The target is a DNA ligase, or possibly one domain of it, an enzyme that seals breaks in DNA. The site spans helices and neighbouring loops, and the binder is an antibody Fv.

Target sequence: MKELLEVKKIFDSLASTSSRKEKERILEKYKNNRMFVECLQFLLDSNILTGISKNKICKNLNNTSHNELENIYDMLDYLIKNNTGRNIDVKTIQVFASKDEKLKDFIFNLATKSIKLGITYKTVDKIMPGLII

Starting antibody: VH: QVQLVQSGAEVKKPGASVKVSCKASGYILTFLPIHWVRQAPGQGLEWMGYISLSGFSKKYNEKFRGKATMTSDTSASTAYMELSSLRSDDTAVYYCARDGIGPASFAYWGQGTTVTVSS VL: DIVMTQSPSTLSASVGDRVTITCKASQDIENGLAWYQQKPGKAPKLLISDATNLESGVPSRFSGSGSGTEFTLTISSLQPDDFATYFCQQDLLQPTTFGQGTKLEIK

Here is the predicted structure of the unmutated complex.
Amino acid sequence: MKELLEVKKIFDSLASTSSRKEKERILEKYKNNRMFVECLQFLLDSNILTGISKNKICKNLNNTSHNELENIYDMLDYLIKNNTGRNIDVKTIQVFASKDEKLKDFIFNLATKSIKLGITYKTVDKIMPGLII
Amino acid sequence: QVQLVQSGAEVKKPGASVKVSCKASGYILTFLPIHWVRQAPGQGLEWMGYISLSGFSKKYNEKFRGKATMTSDTSASTAYMELSSLRSDDTAVYYCARDGIGPASFAYWGQGTTVTVSS
Amino acid sequence: DIVMTQSPSTLSASVGDRVTITCKASQDIENGLAWYQQKPGKAPKLLISDATNLESGVPSRFSGSGSGTEFTLTISSLQPDDFATYFCQQDLLQPTTFGQGTKLEIK
Repeated sequence: MKELLEVKKIFDSLASTSSRKEKERILEKYKNNRMFVECLQFLLDSNILTGISKNKICKNLNNTSHNELENIYDMLDYLIKNNTGRNIDVKTIQVFASKDEKLKDFIFNLATKSIKLGITYKTVDKIMPGLII
Repeated sequence: QVQLVQSGAEVKKPGASVKVSCKASGYILTFLPIHWVRQAPGQGLEWMGYISLSGFSKKYNEKFRGKATMTSDTSASTAYMELSSLRSDDTAVYYCARDGIGPASFAYWGQGTTVTVSS
Repeated sequence: DIVMTQSPSTLSASVGDRVTITCKASQDIENGLAWYQQKPGKAPKLLISDATNLESGVPSRFSGSGSGTEFTLTISSLQPDDFATYFCQQDLLQPTTFGQGTKLEIK
């Protein structure tokens, strides 16, 4: 979770600037951070759909079964596979996000693919060629 | 397209170990899990666990914890499964498999690796 | 673990027949069910995911139905290529589990 908090800060930095040059500098600085790169790829790949909207992720699911996720990589893999927004999937993400209140909103925004970075695919391809197909 | 190619058949004696490989090709490989599924002769399918090619996402079916060890080599796009302390009832075909994007099911399968354990 | 029970265990049929294979889950698995075909010496082949979604390249004579605890695979007009063993799989809750199989044999 501490590594994921550092990744959240990178995403916050990208979102907080409108400068293309500054965004490229951030991408270049963190292009070898594996967790950042995998989260970024998940966010930007239009072929990856999770089926979970902002409304769904906040749904009250008290009596719903869930799977256990140990880390963010488990979540990314889980949502590529389980991409239709079933109640068990939403509950699974809610339980994972509840493990750290500081990361809850970031995890929800990543799971719903609702993070707006203002980055073009061309910009990412310049710094990390072949990341997004 | 995704392809999974497994190592060849193995014949082992009880007490030995064996390491089966599964080489993946195609895009979207590094973070997607490779699953291992066993099928004893004339029997059904049993899920053994998964490992991502990055190695950062891994889970065992508790039935096989301690028997199977899953590893990966990211640069070779290869997942491995090692079976230890082999017994005759470990004789099976061992498949690797991967989910497709979208529907949550095993869309891609390796050809299978036959492991025979005999005295 | 969720137990998947298929019926029948063996089914004899002729080319042109309509056949139905049933899979029951020990608890509600929503639509989290897949169907596979397996021929001797070959890996399983995915036919249907999410209970009803036909995989690309699978003939339209195959269809799936059901939700919750009871699911059905139907072959509307059996072809010679369809004689194989069929497995269901629940993939909702880990560990993912398979039915014991239904062997479809030529009559």

All structures and binding outcomes here are computer predictions, not measurements. Antibody residues carry H: for the heavy chain or L: for the light, and target residues have no prefix. Numbering is sequential along each chain.

Problem. Take H:p.Thr30Tyr and H:p.Pro33Arg in CDR-H1, with H:p.Asp99Tyr in CDR-H3. H:Thr30 grazes Arg34, H:Pro33 rests against Asp77, and H:Asp99 forms a salt bridge with Lys81. Is this variant a better binder than the start?

Solution. No, it is predicted to be far poorer. H:Arg33 pairs with Asp74 and Asp77, but H:Tyr30 hardly engages, and H:Tyr99 meets Lys81 without a complementary charge. Losing that salt bridge may outweigh the gains, though the substitutions are not separated.

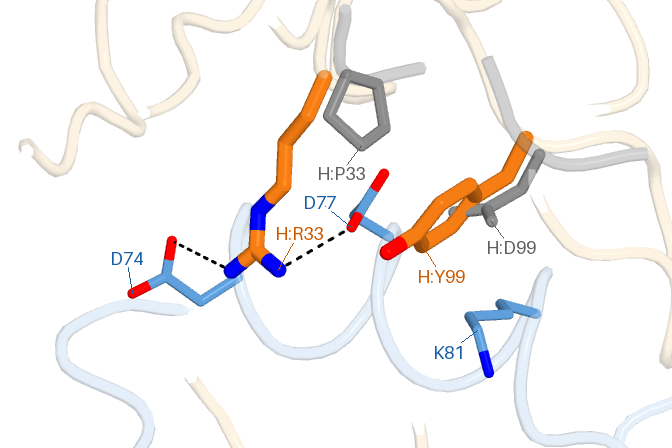
H:p.Pro33Arg and H:p.Asp99Tyr near Asp74, Asp77 and Lys81, with old side chains gray, new ones orange and target residues blue. Dashes in these pictures mark polar contacts in a single prediction; the discussion ignores those that don't recur across predictions.

Problem. H:Ala104 lies against Lys81, and the backbone of L:Gln94 in CDR-L3 hydrogen-bonds to Asn67. With H:p.Ala104Asp and L:p.Gln94Asn, does the starting design keep, gain or lose binding?

Solution. It is expected to lose a great deal. L:Asn94 preserves the backbone bond, but H:Asp104 has no stable partner. An acid near a lysine does not guarantee a salt bridge, and the lost packing may be the cost.

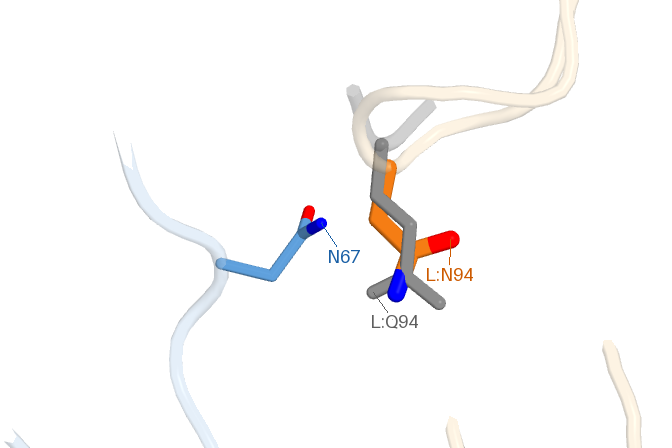
L:p.Gln94Asn beside Asn67.

Problem. H:Leu32 touches Ile80, and H:Asp99 pairs with Lys81. True or false: H:p.Leu32Lys with H:p.Asp99Glu would impair recognition?

Solution. True, predicted recognition falls sharply. H:Lys32 bridges to Asp77, and H:Glu99 still pairs with Lys81. However, the longer acid also approaches Asp77, suggesting repulsion, and H:Ser57 loses its contacts with Tyr73 and Asp77.

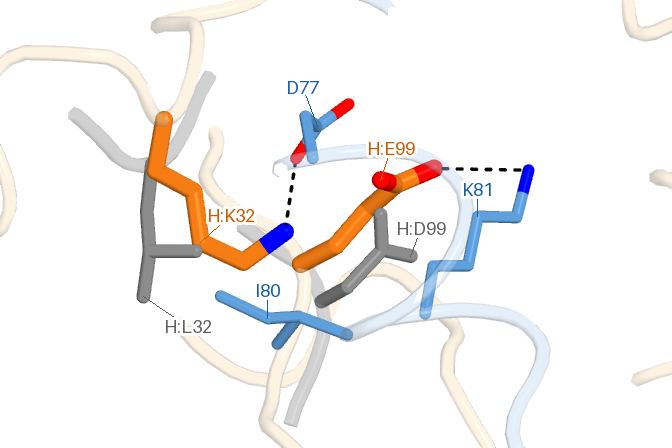
H:p.Asp99Glu and H:p.Leu32Lys near Asp77, Ile80 and Lys81.

Problem. H:p.Asp99Thr alone replaces the acid facing Lys81 with a small, neutral side chain. Which word fits its binding, stronger or weaker?

Solution. Much weaker, by prediction. H:Thr99 still touches Lys81, but its salt bridge is gone, as is the one from L:Asp91. The lysine apparently loses its charged partners with nothing in return.

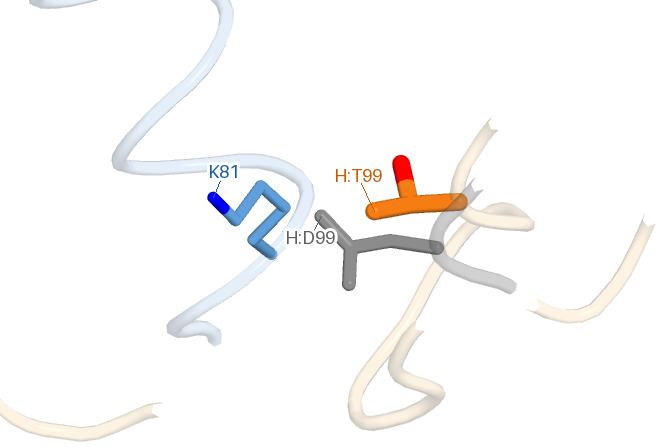
H:p.Asp99Thr beside Lys81.

Problem. H:Phe31 lies against Glu38 and Ile80, while H:Asp99 holds Lys81. Would you expect H:p.Phe31Asn with H:p.Asp99Leu to loosen the antibody's hold?

Solution. Yes, the modelled hold loosens. H:Asn31 only brushes Asp77, and H:Leu99 offers Lys81 packing alone. A new hydrogen bond from H:Tyr50 to Asp74 seems insufficient to replace the ring and the charge.

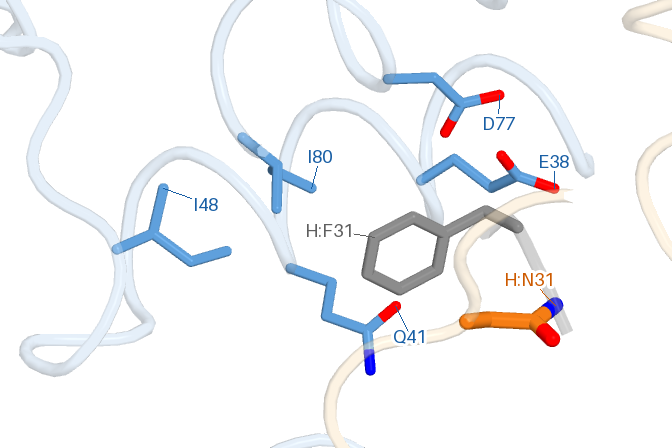
H:p.Phe31Asn near Glu38, Asp77 and Ile80.

Problem. Now combine H:p.Asp99Thr, H:p.Pro103Ile and L:p.Gln94Ser. The aspartate pairs with Lys81, the proline skims Lys81 and Asn83, and the glutamine's backbone bonds to Asn67. Is this variant a weaker or stronger partner?

Solution. Stronger, the prediction says, and all three substitutions carry forward in the best design so far. The salt bridges to Lys81 disappear again, but the backbones of H:Ile103 and H:Ala104 now hydrogen-bond to its backbone. L:Ser94 retains the Asn67 bond.

Proline restricts a loop and lacks an amide hydrogen, so removing it plausibly permits this pairing. We cannot divide the credit, but a substitution that hurts alone can evidently belong to a favorable combination.

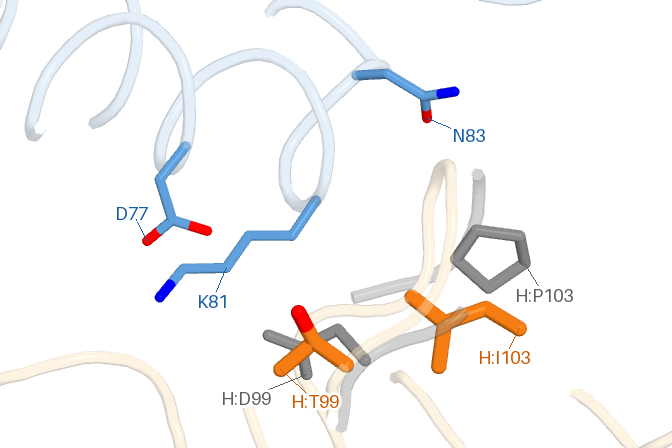
H:p.Asp99Thr and H:p.Pro103Ile near Asp77, Lys81 and Asn83.

Problem. In this new background, H:Leu29 touches Gln41 and H:Ile103 pairs with the Lys81 backbone. Do H:p.Leu29Trp and H:p.Ile103Asp make a better binder?

Solution. No, a far poorer one is predicted. H:Trp29 extends to Asp45 and Ile48, and H:Asp103 keeps the backbone bond, so the contacts do not explain the decline.

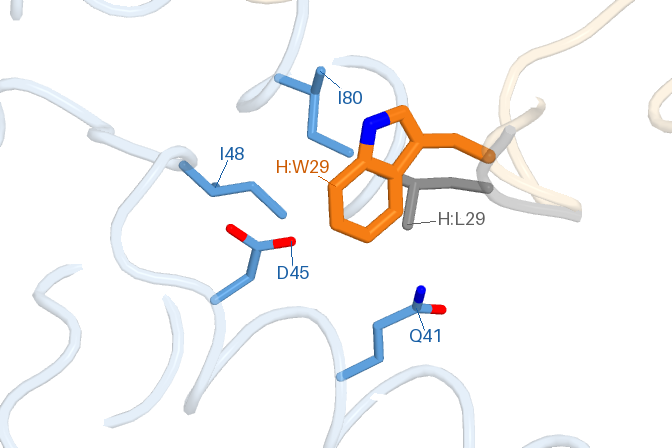
H:p.Leu29Trp near Gln41, Asp45, Ile48 and Ile80.

Problem. H:Phe31 now nestles among Glu38, Phe42, Leu76 and Ile80, and H:Ile101 also meets Ile80. With H:p.Phe31Lys and H:p.Ile101Ala, is binding kept, gained or lost?

Solution. A large loss is expected. H:Lys31 reaches Gln41 and Ile80, H:Ala101 scarcely meets Ile80, and H:Ala104 loses its backbone bond. Poorer coverage of this hydrophobic patch is a likely cause.

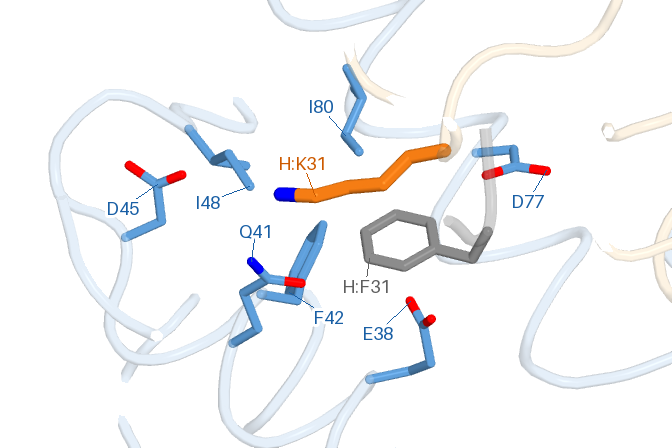
H:p.Phe31Lys near Glu38, Gln41, Phe42 and Ile80.

Problem. L:Asn53 in CDR-L2 makes no lasting contact with the target. True or false: L:p.Asn53Thr would impair recognition?

Solution. False, computed recognition stays about level. Threonine does not engage the target either, which probably explains the tie. The substitution is not retained.

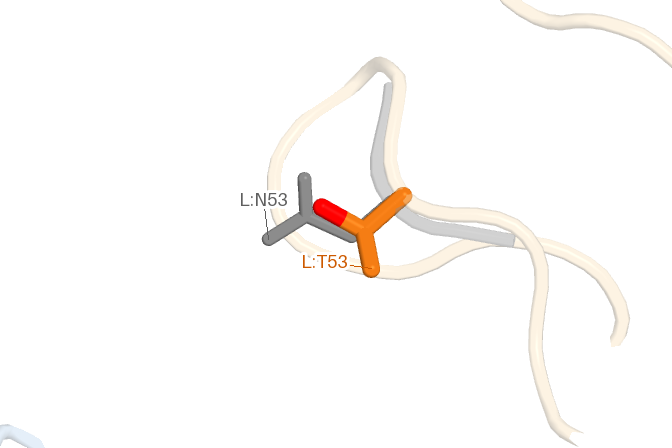
L:p.Asn53Thr, with no target residue close enough to draw.

Problem. H:Leu29 touches Gln41, H:Pro33 touches Asp77, and the L:Ser94 backbone bonds to Asn67. Pick the word for binding after H:p.Leu29Tyr, H:p.Pro33Leu and L:p.Ser94Pro: stronger or weaker?

Solution. Far weaker, as modelled. H:Tyr29 adds packing and a hydrogen bond to Asp45, and H:Leu33 stays against Asp77, but L:Pro94 loses the Asn67 bond. Proline's missing amide hydrogen may be responsible, as may a greasy leucine beside an acid.

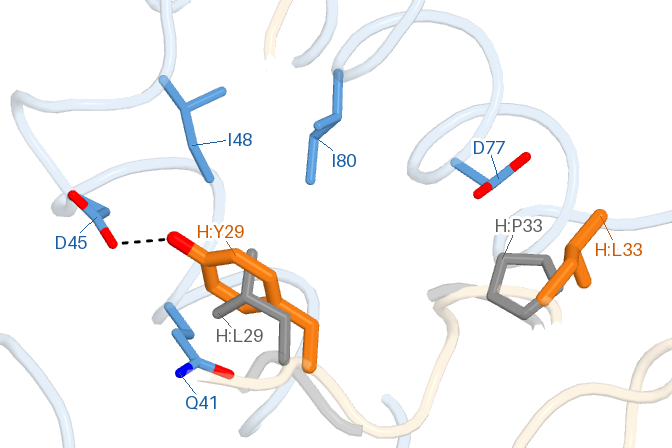
H:p.Leu29Tyr and H:p.Pro33Leu near Gln41, Asp45, Ile48 and Asp77.

Problem. H:Gly102 in CDR-H3 bonds backbone to backbone with Ile80. Would H:p.Gly102Trp loosen the hold?

Solution. Yes, the predicted hold loosens greatly. Tryptophan lies against Asn47, Ile48 and Ile80, but the backbone bonds from this position and H:Ile103 vanish. Glycine's small size and flexibility probably let the loop fit closely.

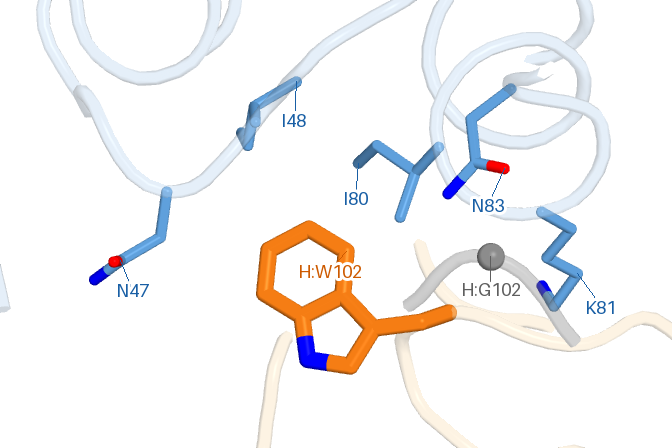
H:p.Gly102Trp near Asn47, Ile48, Ile80 and Lys81.

Problem. H:Pro33 rests against Asp77. Does H:p.Pro33Lys alone make a weaker or stronger partner?

Solution. Stronger, it appears from the prediction, and this becomes the best design so far. H:Lys33 forms salt bridges with Asp74 and Asp77, and its backbone bonds to Asp77. Positive charge and a freed backbone amide seem to suit these acids. Arginine makes similar contacts in the first variant, so that loss may stem from the accompanying substitutions.

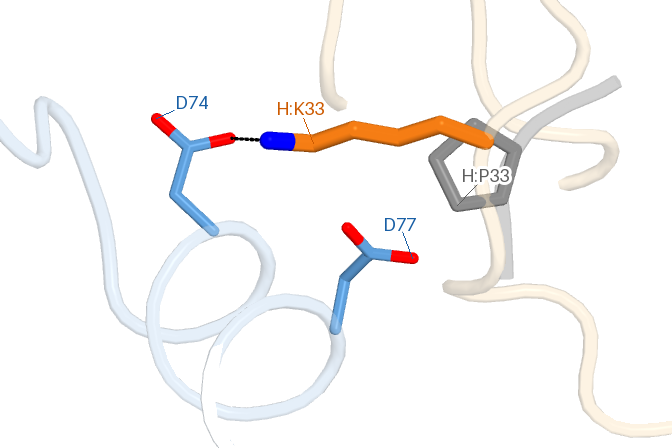
H:p.Pro33Lys beside Asp74 and Asp77.

Problem. H:Leu29 touches Gln41, while H:Ser54 in CDR-H2 only grazes Arg34 and Glu38. Do H:p.Leu29Tyr and H:p.Ser54Asn improve on the best design so far?

Solution. Yes, this is the better predicted binder, and both carry forward. H:Tyr29 spreads across Gln41, Asp45, Ile48 and Ile80, hydrogen-bonding to Asp45. H:Asn54 bonds to Glu38 and leans on Tyr73. Each combines packing with a hydrogen bond to an acid, and either or both may account for the gain.

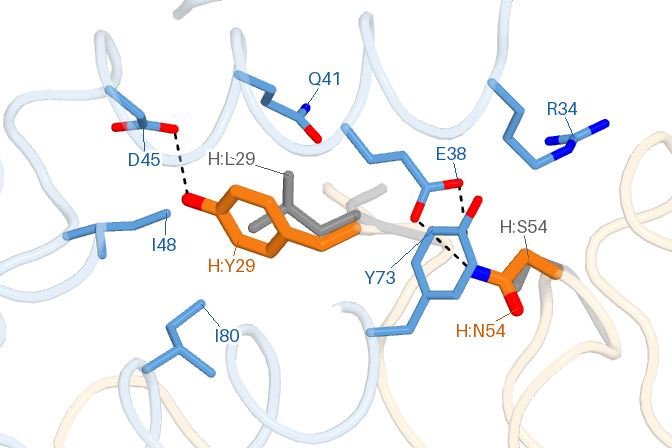
H:p.Leu29Tyr and H:p.Ser54Asn near Glu38, Asp45, Ile48 and Tyr73.

Problem. H:Gly102 still pairs with the Ile80 backbone. In this updated design, does H:p.Gly102Trp keep, gain or lose binding?

Solution. It is expected to lose binding. The ring again meets Asn47, Ile48 and Ile80, and the backbone now bonds to Asn83. Yet the Ile80 bond goes, along with the H:Lys33 backbone bond to Asp77, suggesting that bulk again disturbs the fit.

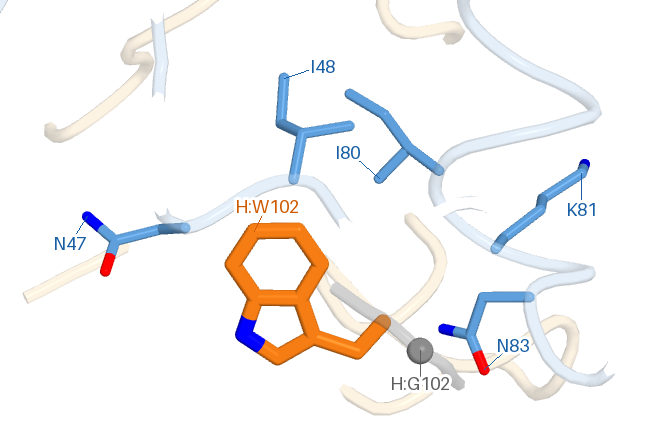
H:p.Gly102Trp near Asn47, Ile48, Ile80 and Asn83.

Problem. H:Ile103 engages Lys81 backbone to backbone. True or false: H:p.Ile103Trp would impair recognition?

Solution. True, modelled recognition declines. The backbone bond survives and the ring gains nothing, so the contacts leave the loss unexplained.

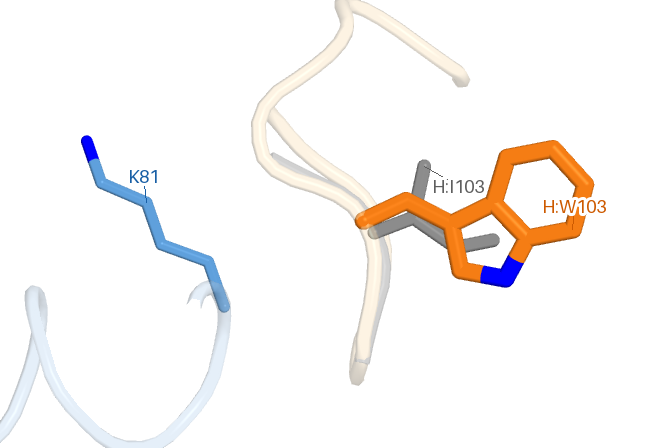
H:p.Ile103Trp beside Lys81.

Problem. Consider H:p.Tyr27Leu, H:p.Phe31Met and H:p.Ile103Trp. H:Tyr27 bonds to Gln41 and touches Ile133; H:Phe31 contacts Glu38, Tyr73, Leu76, Asp77 and Ile80; H:Ile103 pairs with Lys81. Is binding stronger or weaker?

Solution. Weaker, by prediction. H:Leu27 loses the Gln41 bond, while H:Met31 keeps much of the packing but loses Asp77 and a backbone bond to Glu38. These losses may matter, but H:Trp103 is already unfavorable alone.

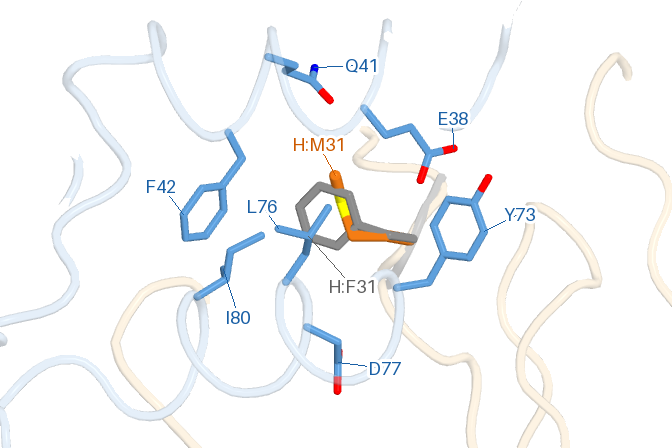
H:p.Phe31Met near Glu38, Tyr73, Leu76 and Ile80.

Problem. H:Tyr29 covers Gln41, Asp45, Ile48 and Ile80, L:Asn31 in CDR-L1 brushes Arg86, and L:Leu93 rests on Ile88. Would H:p.Tyr29Val, L:p.Asn31Trp and L:p.Leu93Thr loosen the hold?

Solution. Yes, the computed hold is far looser. H:Val29 reaches only Gln41, and neither L:Trp31 nor L:Thr93 settles against the target. Lost packing on both chains, plus the lost Asp45 bond, is the probable cause.

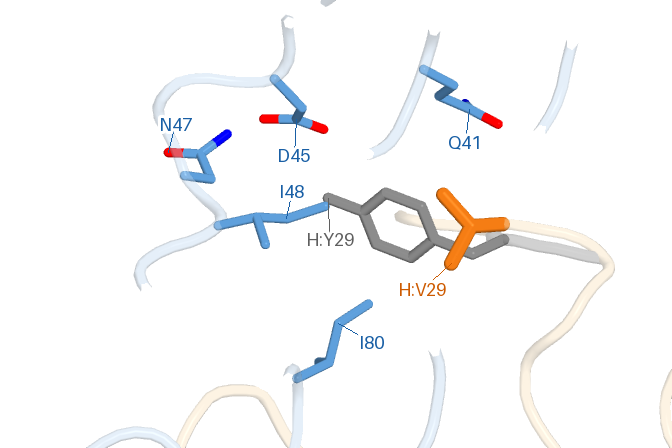
H:p.Tyr29Val near Gln41, Asp45, Ile48 and Ile80.

The overall best design carries H:p.Leu29Tyr, H:p.Pro33Lys, H:p.Ser54Asn, H:p.Asp99Thr, H:p.Pro103Ile and L:p.Gln94Ser, and is predicted to bind far better than the start.

Final antibody: VH: QVQLVQSGAEVKKPGASVKVSCKASGYIYTFLKIHWVRQAPGQGLEWMGYISLNGFSKKYNEKFRGKATMTSDTSASTAYMELSSLRSDDTAVYYCARTGIGIASFAYWGQGTTVTVSS VL: DIVMTQSPSTLSASVGDRVTITCKASQDIENGLAWYQQKPGKAPKLLISDATNLESGVPSRFSGSGSGTEFTLTISSLQPDDFATYFCQQDLLSPTTFGQGTKLEIK

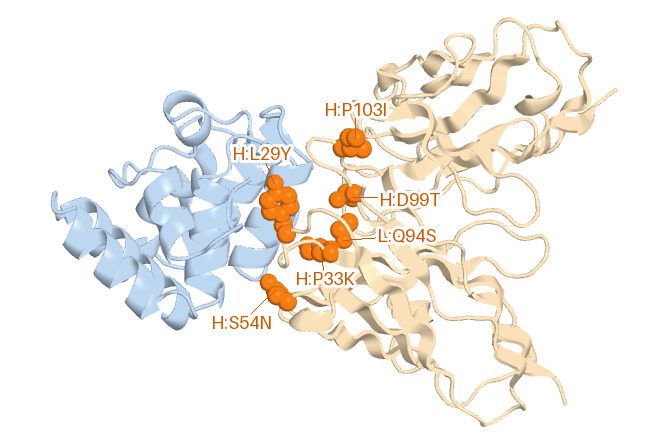
The final complex, with the target pale blue, the antibody pale orange and side chains that differ from the start as orange spheres.

What, then, does this target want? The predictions favor aromatic side chains over the patch around Ile80: H:Phe31 toward Leu76, and H:Tyr29 toward Ile48 and Asp45. They favor lysine at H:33 facing Asp74 and Asp77, the only gain traced to a single substitution. The preferred design also places polar H:Asn54 at Glu38, with hydrophobic H:Ile101 on Ile80 and L:Leu93 on Ile88.

The predictions also favor backbone pairing: H:Gly102, H:Ile103 and H:Ala104 along Ile80 and Lys81, and L:Ser94 at Asn67. They disfavor tryptophan at H:102 or H:103, and removing the H:99 acid without compensating contacts. On the less certain evidence of combined substitutions, they also argue against asparagine or lysine at H:31, valine at H:29, aspartate at H:103 or H:104, and proline at L:94.